# Fitting a two-helix minibinder to a Clostridium protein

A tyrosine, with its broad ring and polar tip, stands out at one end of an isoleucine-rich surface on the target, an undecaprenyl diphosphate synthase family protein from Clostridium. All structures and outcomes here are computed, and none has been checked by experiment.

Target sequence: MLNIPSHVGIVIDNCLEEINLKEKLLRNIFKVYDICSNIGINEVTFYGINNFYDEIAYGLILKGAKLLVVGNTESAYFPNELLQFAQGRTKGDGVKVNVLVNYSIIWDIDNKISSYNYKNNYNDERFEFVSSLDLIVVWNGKKELKRFLPLQTIKSNYYIEKQSFMNFEPLHIYNAIRYKCCKNIKYEANKA

Starting binder: GMTLEEVWDEIQKVLRRILFYFDKVRADRRRGDRDGERRDLRVLRRLARELRKLIREMDRLERQ

Folding the sequences together gives this model.
């Protein structure tokens, strides 16, 4: 009776750019991908990645991820090395992965509205390629109240992990999934 | 003034309306209803302005 979520969001706490944390961050991101792939999750979204973009993007692609970078590419703050991944989802046989970079909810909504004003070469298909999120796992505190993908998160369940993402263990994902399943059973019983 | 939770609830309401009108614009476009499409896009722009105001208010309350 464990219902595996189709799309899981991962909200990473503020990670410092120290070299001794790089390998741990990369390992933990790739562990999340591997867990999701192994248990049949179809789509994973990362919010809060702010460094090591090449290593993260290419590592995910090597695992077969169908990668899309979502964010404001017209800002000077957008990392140039990710532009190729923001123009369309990469090919692969693995899990769909979305990485939010230079993202804001206002940019997202304004961008979607603007695309309907112009000829639609690129915008409806990006929405259609990012599915609704079933479960959002948030590491380290209240900053997880920041919103993302507003059209895809309206019905999402949130699970709060108090520790930093640097202390990630696979059990954190399994606990979040179990929590979501127990909450759904309780909700259905209360509807009677 | 509104609490942080009340502002978040209003944001959720506005987002649901934005979702509804995105679907409506798609339907208008499929039917070739260009007047309906323009009307519904204007509603989306008004909702986006309201959303922007609510997000600013939420940011202000979080700093307190």
């Amino acid at each position: 009776m464990l219902n595996i979520p189709s799309h899981v969001g991962i909200v990473i706490d503020n990670c410092l750019e120290e070299i001794n944390l790089k390998e741990k961050l990369l390992r933990n991101i790739f562990k999340v991908y591997d867990i999701c792939s192994n248990i049949g999750i179809n789509e994973v979204t990362f919010y809060g990645i702010n460094n090591f973009y090449d290593e993260i993007a290419y590592g995910l692609i090597l695992k077969g991820a169908k990668l899309l970078v979502v964010g404001n590419t017209e800002s000077a703050y957008f990392p140039n090395e990710l532009l190729q991944f923001a123009q369309g989802r990469t090919k692969g046989d693995g899990v769909k992965v979305n990485v939010l970079v230079n993202y804001s909810i206002i940019w997202d909504i304004d961008n979607k509205i603007s695309s309907y004003n112009y000829k639609n070469n690129y915008n409806d298909e990006r929405f259609e390629f990012v599915s609704s999120l079933d479960l959002i796992v948030v590491w380290n505190g209240k900053k997880e109240l920041k919103r993302f993908l507003p059209l895809q998160t309206i019905k999402s369940n949130y699970y709060i992990e108090k520790q930093s993402f640097m202390n990630f263990e696979p059990l954190h994902i399994y606990n979040a999934i179990r929590y979501k399943c127990c909450k759904n059973i309780k909700y259905e019983a209360n509807k009677a | 003034g509104m609490t942080l939770e009340e502002v978040w609830d209003e944001i959720q309401k506005v987002l649901r309306r934005i979702l509804f009108y995105f679907d409506k614009v798609r339907a208008d476009r499929r039917r070739g209803d260009r007047d309906g499409e323009r009307r519904d896009l204007r509603v989306l722009r008004r909702l986006a302005r309201e959303l922007r105001k609510l997000i600013r208010e939420m940011d202000r309350l979080e700093r307190q």

The binder has 64 residues, so every residue numbered above 100 belongs to the target. Helix 1 of the binder runs past Arg147, Pro150, Leu151 and Ile154 to that tyrosine, Tyr116. Helix 2 returns along Ile113, Asp110, Ile106 and Ile105. Each trial is compared with the best design so far, called the reference.

## Trial 1

What does R16W/R26E/A48H, spanning both helices, do?

Result: It ranks worse. Trp16 and His48 make fuller contact with Ile154 and Ile113, respectively, but Glu26 gives up the arginine's contact with Tyr116. The binder shifts, separating Ile18 from Ile109 and Leu19 from Ile154. These losses may outweigh the gains.

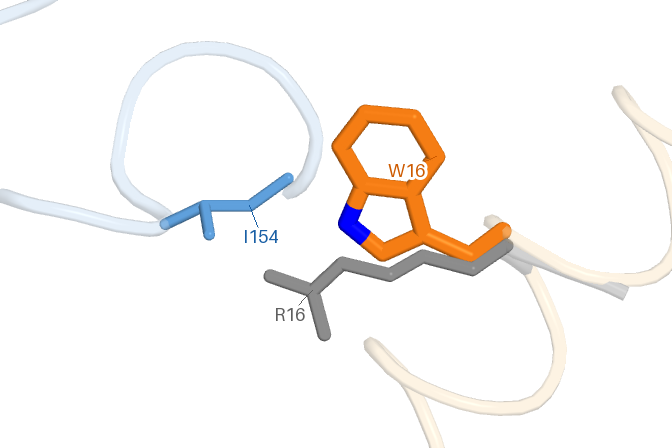
R16W near Ile154, with the old binder laid onto the new pose; close-ups show old side chains gray, new ones orange and target residues blue. The close-ups each come from a single predicted structure, whose polar contacts are dashed; the description keeps to bonds found in a majority of the models.

## Trial 2

How does L19Y/L41M, one swap in each helix, fare?

Result: The ranking is about the same, so the reference stays. Tyr19 covers Leu151 and Ile154 as leucine does, and Met41 still meets Tyr116, although Leu44 leaves Ile113. Both positions seem to accommodate other largely nonpolar side chains.

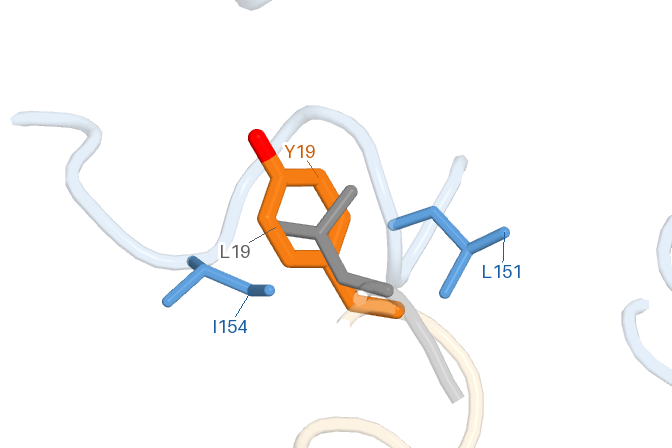
L19Y beside Leu151 and Ile154.

## Trial 3

What follows from L15Q/E37D, in helices 1 and 2 respectively?

Result: The design ranks lower. Gln15 still touches Pro150, while Asp37 loses a marginal contact with Tyr116. A polar amide probably suits the proline's nonpolar ring less well than leucine, though neither swap is tested alone.

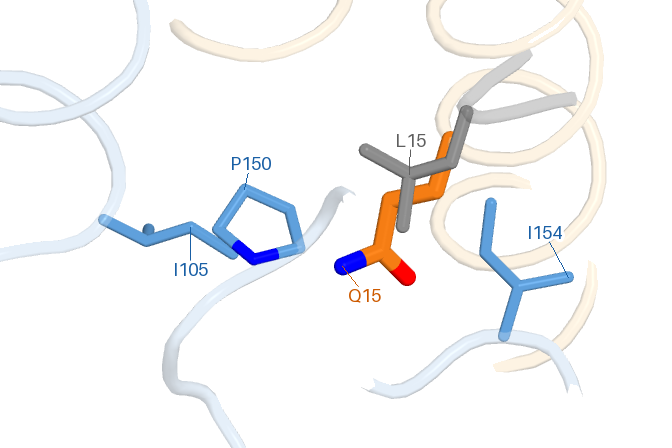
L15Q with Ile105, Pro150 and Ile154.

## Trial 4

How about R26K/L41F, flanking Tyr116 from both helices?

Result: It ranks level with the reference and is set aside. Lys26 keeps the Tyr116 contact, adding a backbone hydrogen bond there and a salt bridge to Glu128. Phe41 extends to Ile113 and Asn117, but Leu44 loses Ile113 and Arg45 its hydrogen bond to Asn117. Gains and losses may cancel.

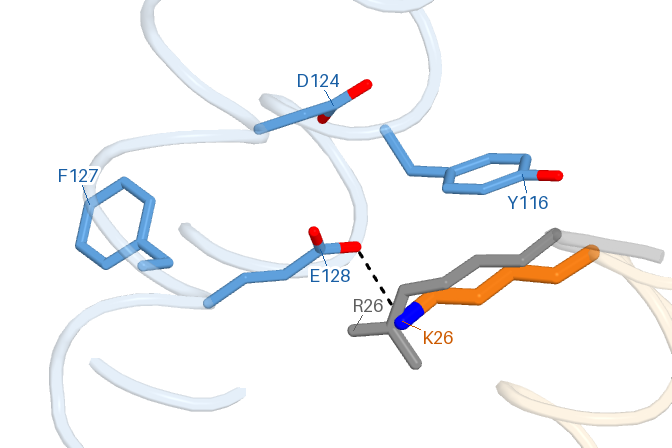
R26K among Tyr116, Asp124, Phe127 and Glu128.

## Trial 5

Where does F22A/E37L/E62L, touching both helices, lead?

Result: This variant ranks worse. Phe22 spans Lys112, Ile113, Tyr116 and Leu151, whereas alanine reaches only Tyr116. Leu37 finds no lasting partner, Leu62 meets Leu145, and the binder shifts. Removing the central ring is the likeliest cause, as a methyl group cannot fill its space.

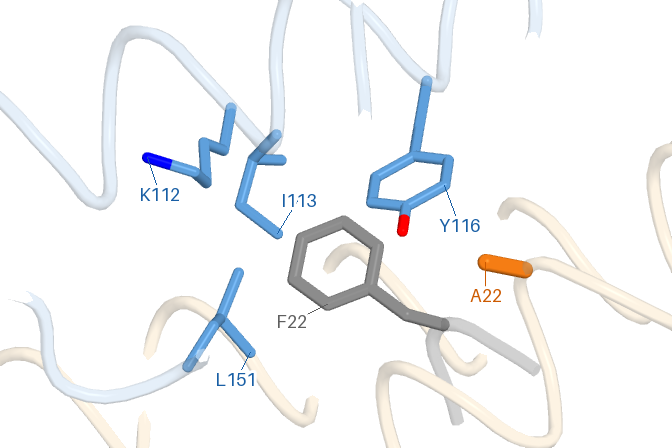
F22A facing Lys112, Ile113, Tyr116 and Leu151.

## Trial 6

What comes of Q12M/I55L, one swap per helix?

Result: The pair ranks better and becomes the reference. Met12 settles against Ile154, which glutamine only grazes, and Leu55 keeps isoleucine's contacts with Ile105 and Ile106. Methionine's nonpolar contact is a plausible explanation, but leucine, which favors helices, may also contribute.

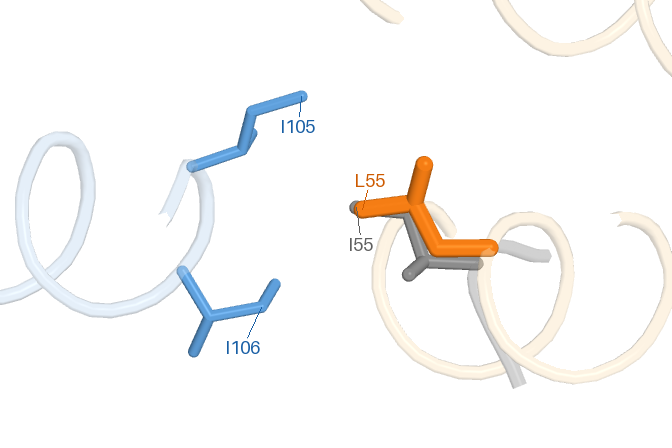
I55L beside Ile105 and Ile106.

## Trial 7

What happens with L4I/R29K, at opposite ends of helix 1?

Result: It ranks lower. Position 4 has no steady target contact either way. Arg29 lies against Tyr116 and hydrogen-bonds to its backbone, while lysine merely brushes it. Phe22 and Arg26 also stop packing there. Despite new contacts elsewhere, including a hydrogen bond from Glu37 to Tyr116, poorer coverage of the tyrosine may be responsible.

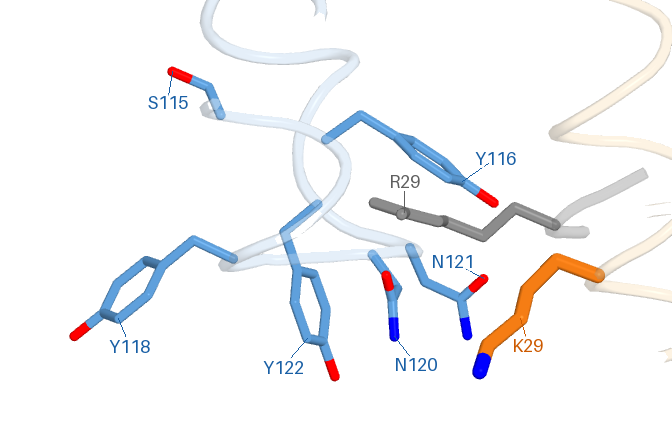
R29K near Tyr116, Asn120, Asn121 and their neighbors.

## Trial 8

How does L19I/D59E, in helices 1 and 2, compare?

Result: The variant ranks worse. Ile19 retains Leu151 and Ile154, position 59 stays clear of the target, and Glu62 gains contact with Leu145. The contacts do not explain the drop.

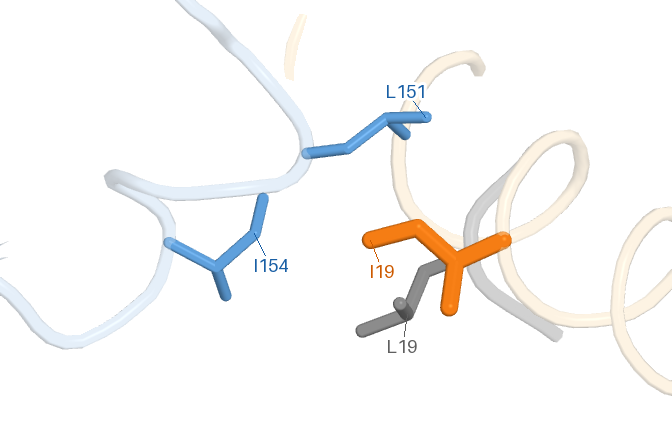
L19I beside Leu151 and Ile154.

## Trial 9

What does L15F/I18Y do in the middle of helix 1?

Result: It ranks far worse. Phe15 reaches beyond Pro150 to Ile109, Lys112 and Leu151, while position 18 trades Ile109 for Ile113. The binder sits in a different pose, suggesting that the two rings together are too bulky for the original fit.

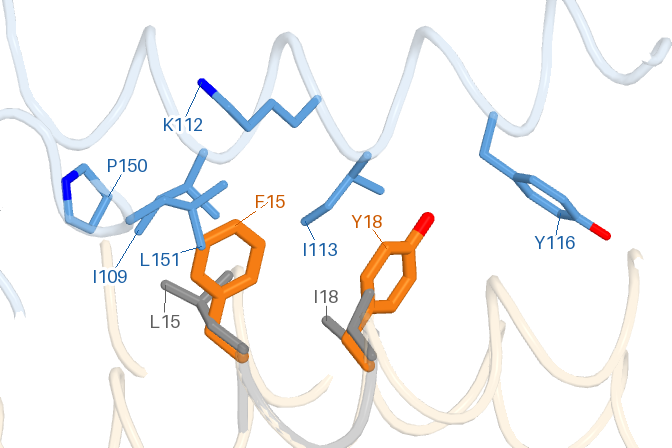
L15F/I18Y near Ile109, Ile113, Pro150 and Leu151, with the old binder laid onto the new pose.

## Trial 10

How does L4I/R26D/A48R, spread over both helices, fare?

Result: The design ranks far higher and takes over as the reference. Where Ala48 in helix 2 hardly reaches the target, arginine lays its nonpolar stem along Ile106 and Ile109 and forms a salt bridge with Asp110. Asp26 preserves the packing and hydrogen bond at Tyr116, and Ile4 just grazes Lys146. Arg48 is the most persuasive explanation, though it is not isolated.

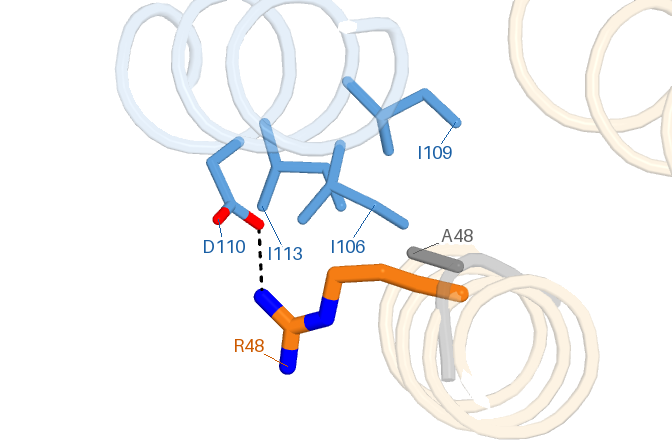
A48R with Ile106, Ile109, Asp110 and Ile113.

## Trial 11

What follows from L51V/E62Q in helix 2?

Result: It ranks far lower, and no reliable placement is predicted. In the reference, Leu51 covers Ile105 and Ile106, and Glu62 pairs with Arg147, despite lying near the like-charged Glu144. Shortening the leucine, neutralizing the glutamate or both could undermine this end of the interface.

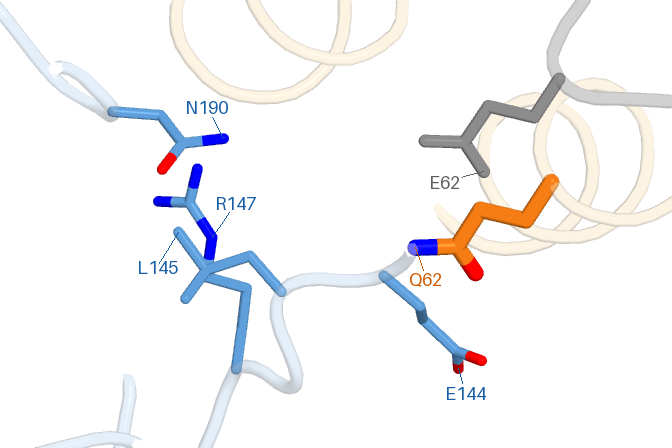
E62Q with Glu144, Leu145, Arg147 and Asn190.

## Trial 12

What comes of L15R/F22Y in helix 1?

Result: The pair ranks far worse, leaving the binder's position uncertain. The reference has Leu15 against Ile105, Pro150 and Leu151, and Phe22 against Ile109, Lys112, Ile113 and Tyr116. Burying a charge or a hydroxyl in these largely nonpolar surroundings is probably costly.

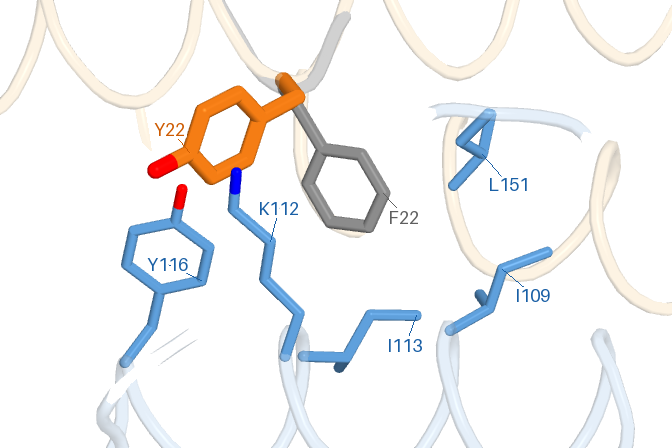
F22Y laid onto the earlier design's pose, among Ile109, Lys112, Ile113, Tyr116 and Leu151.

## Trial 13

Where does R29L/D59N, late in each helix, lead?

Result: The ranking hardly moves, and the reference stays. Leu29 loses the backbone hydrogen bond but still rests on Tyr116, unlike the lysine of trial 7. Covering the tyrosine may therefore matter more than bonding to it. Asn59 replaces aspartate's salt bridge to Arg147 with a hydrogen bond.

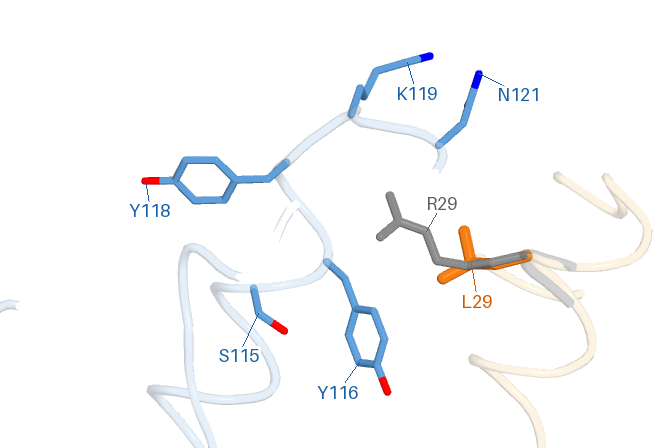
R29L near Ser115, Tyr116, Tyr118, Lys119 and Asn121.

## Trial 14

What happens with R48H/D59Q in helix 2?

Result: This design ranks far lower, with no dependable pose. The swaps remove the side chains that form salt bridges with Asp110 and Arg147. Since neutralizing position 59 is tolerated in trial 13, suspicion falls mainly on His48, which is shorter than arginine and mostly uncharged. Glutamine's extra length could also matter.

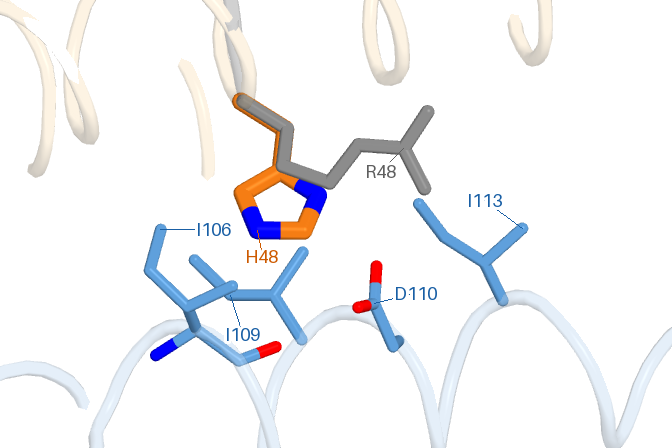
R48H laid onto the earlier design's pose, with Ile106, Ile109, Asp110 and Ile113.

## Trial 15

How does W8D/L19V in helix 1 compare?

Result: It ranks better, and both swaps enter the reference. Trp8 lies against Lys146, whereas Asp8 forms a salt bridge with Arg147 despite the nearby negative charge of Glu144. Asp59 loses its own bridge to that arginine. Val19 keeps Leu151 and Ile154, while Met12 gains Arg147, Arg16 gains Ile154 and Met58 gains Leu145. Either the new charge pairing or the repacking could explain the rise.

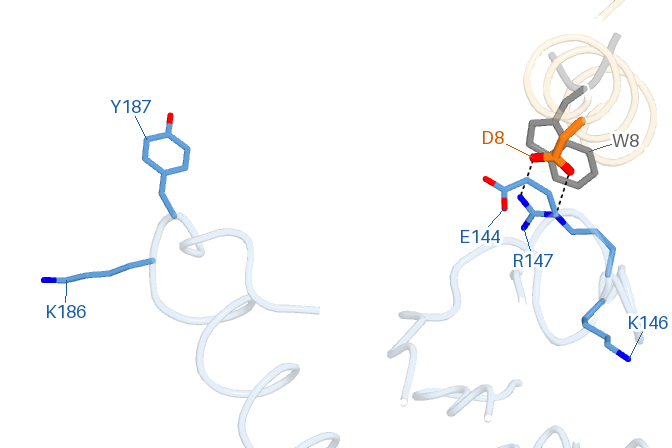
W8D among Glu144, Lys146, Arg147, Lys186 and Tyr187.

## Trial 16

What does V19I/L51F, one swap in each helix, do?

Result: The variant ranks worse. Ile19 keeps valine's partners, and Phe51 extends from Ile106 to Ile105 and Ile109. However, Leu15 loses Pro150, Arg16 loses Ile154 and Phe22 loses Ile109. The added bulk may push helix 1 away.

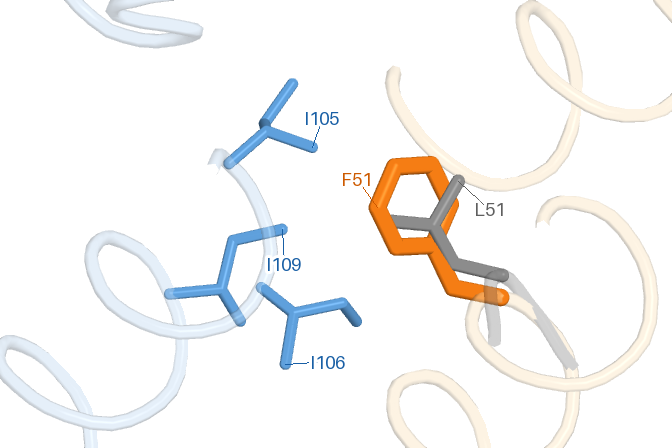
L51F beside Ile105, Ile106 and Ile109.

## What this target wants from a binder

The best design comes from trial 15 and carries L4I/W8D/Q12M/L19V/R26D/A48R/I55L. It ranks far higher than the start, with a confidently predicted interface.

Final binder: GMTIEEVDDEIMKVLRRIVFYFDKVDADRRRGDRDGERRDLRVLRRLRRELRKLLREMDRLERQ

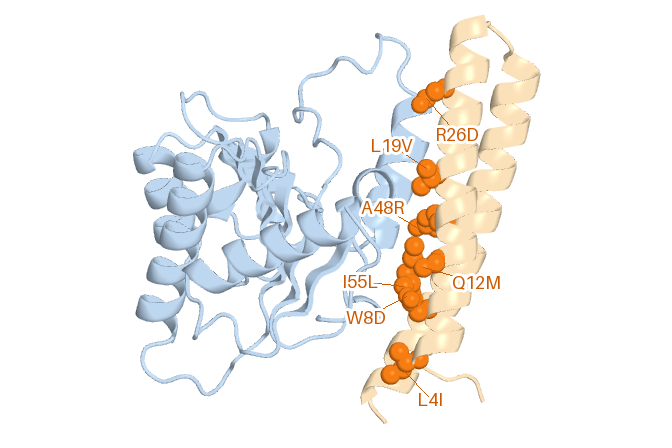
The final complex, with the target pale blue, the binder pale orange and side chains that differ from the start as orange spheres.

The predictions favor a nonpolar center of well-matched sizes, though paired swaps leave individual credit uncertain. On helix 1, that means Leu15 at Pro150, Ile18 at Ile109, Val19 at Leu151 and Ile154, and Phe22 between Ile109 and Tyr116. On helix 2, Leu51 and Leu55 cover Ile106. Tyr116 appears to want side chains lying against it, with arginine or leucine serving at binder position 29 and several nonpolar options at 41.

Around this center, the predictions favor a long, positive Arg48 reaching across the isoleucines to Asp110, and a negative Asp8 at Arg147 with Met12 alongside.

The choices to avoid are those found in lower-ranked designs: polar or charged residues at binder position 15, rings at 15 and 18 together, isoleucine at 19, alanine or tyrosine at 22, lysine at 29, histidine at 48, and valine or phenylalanine at 51.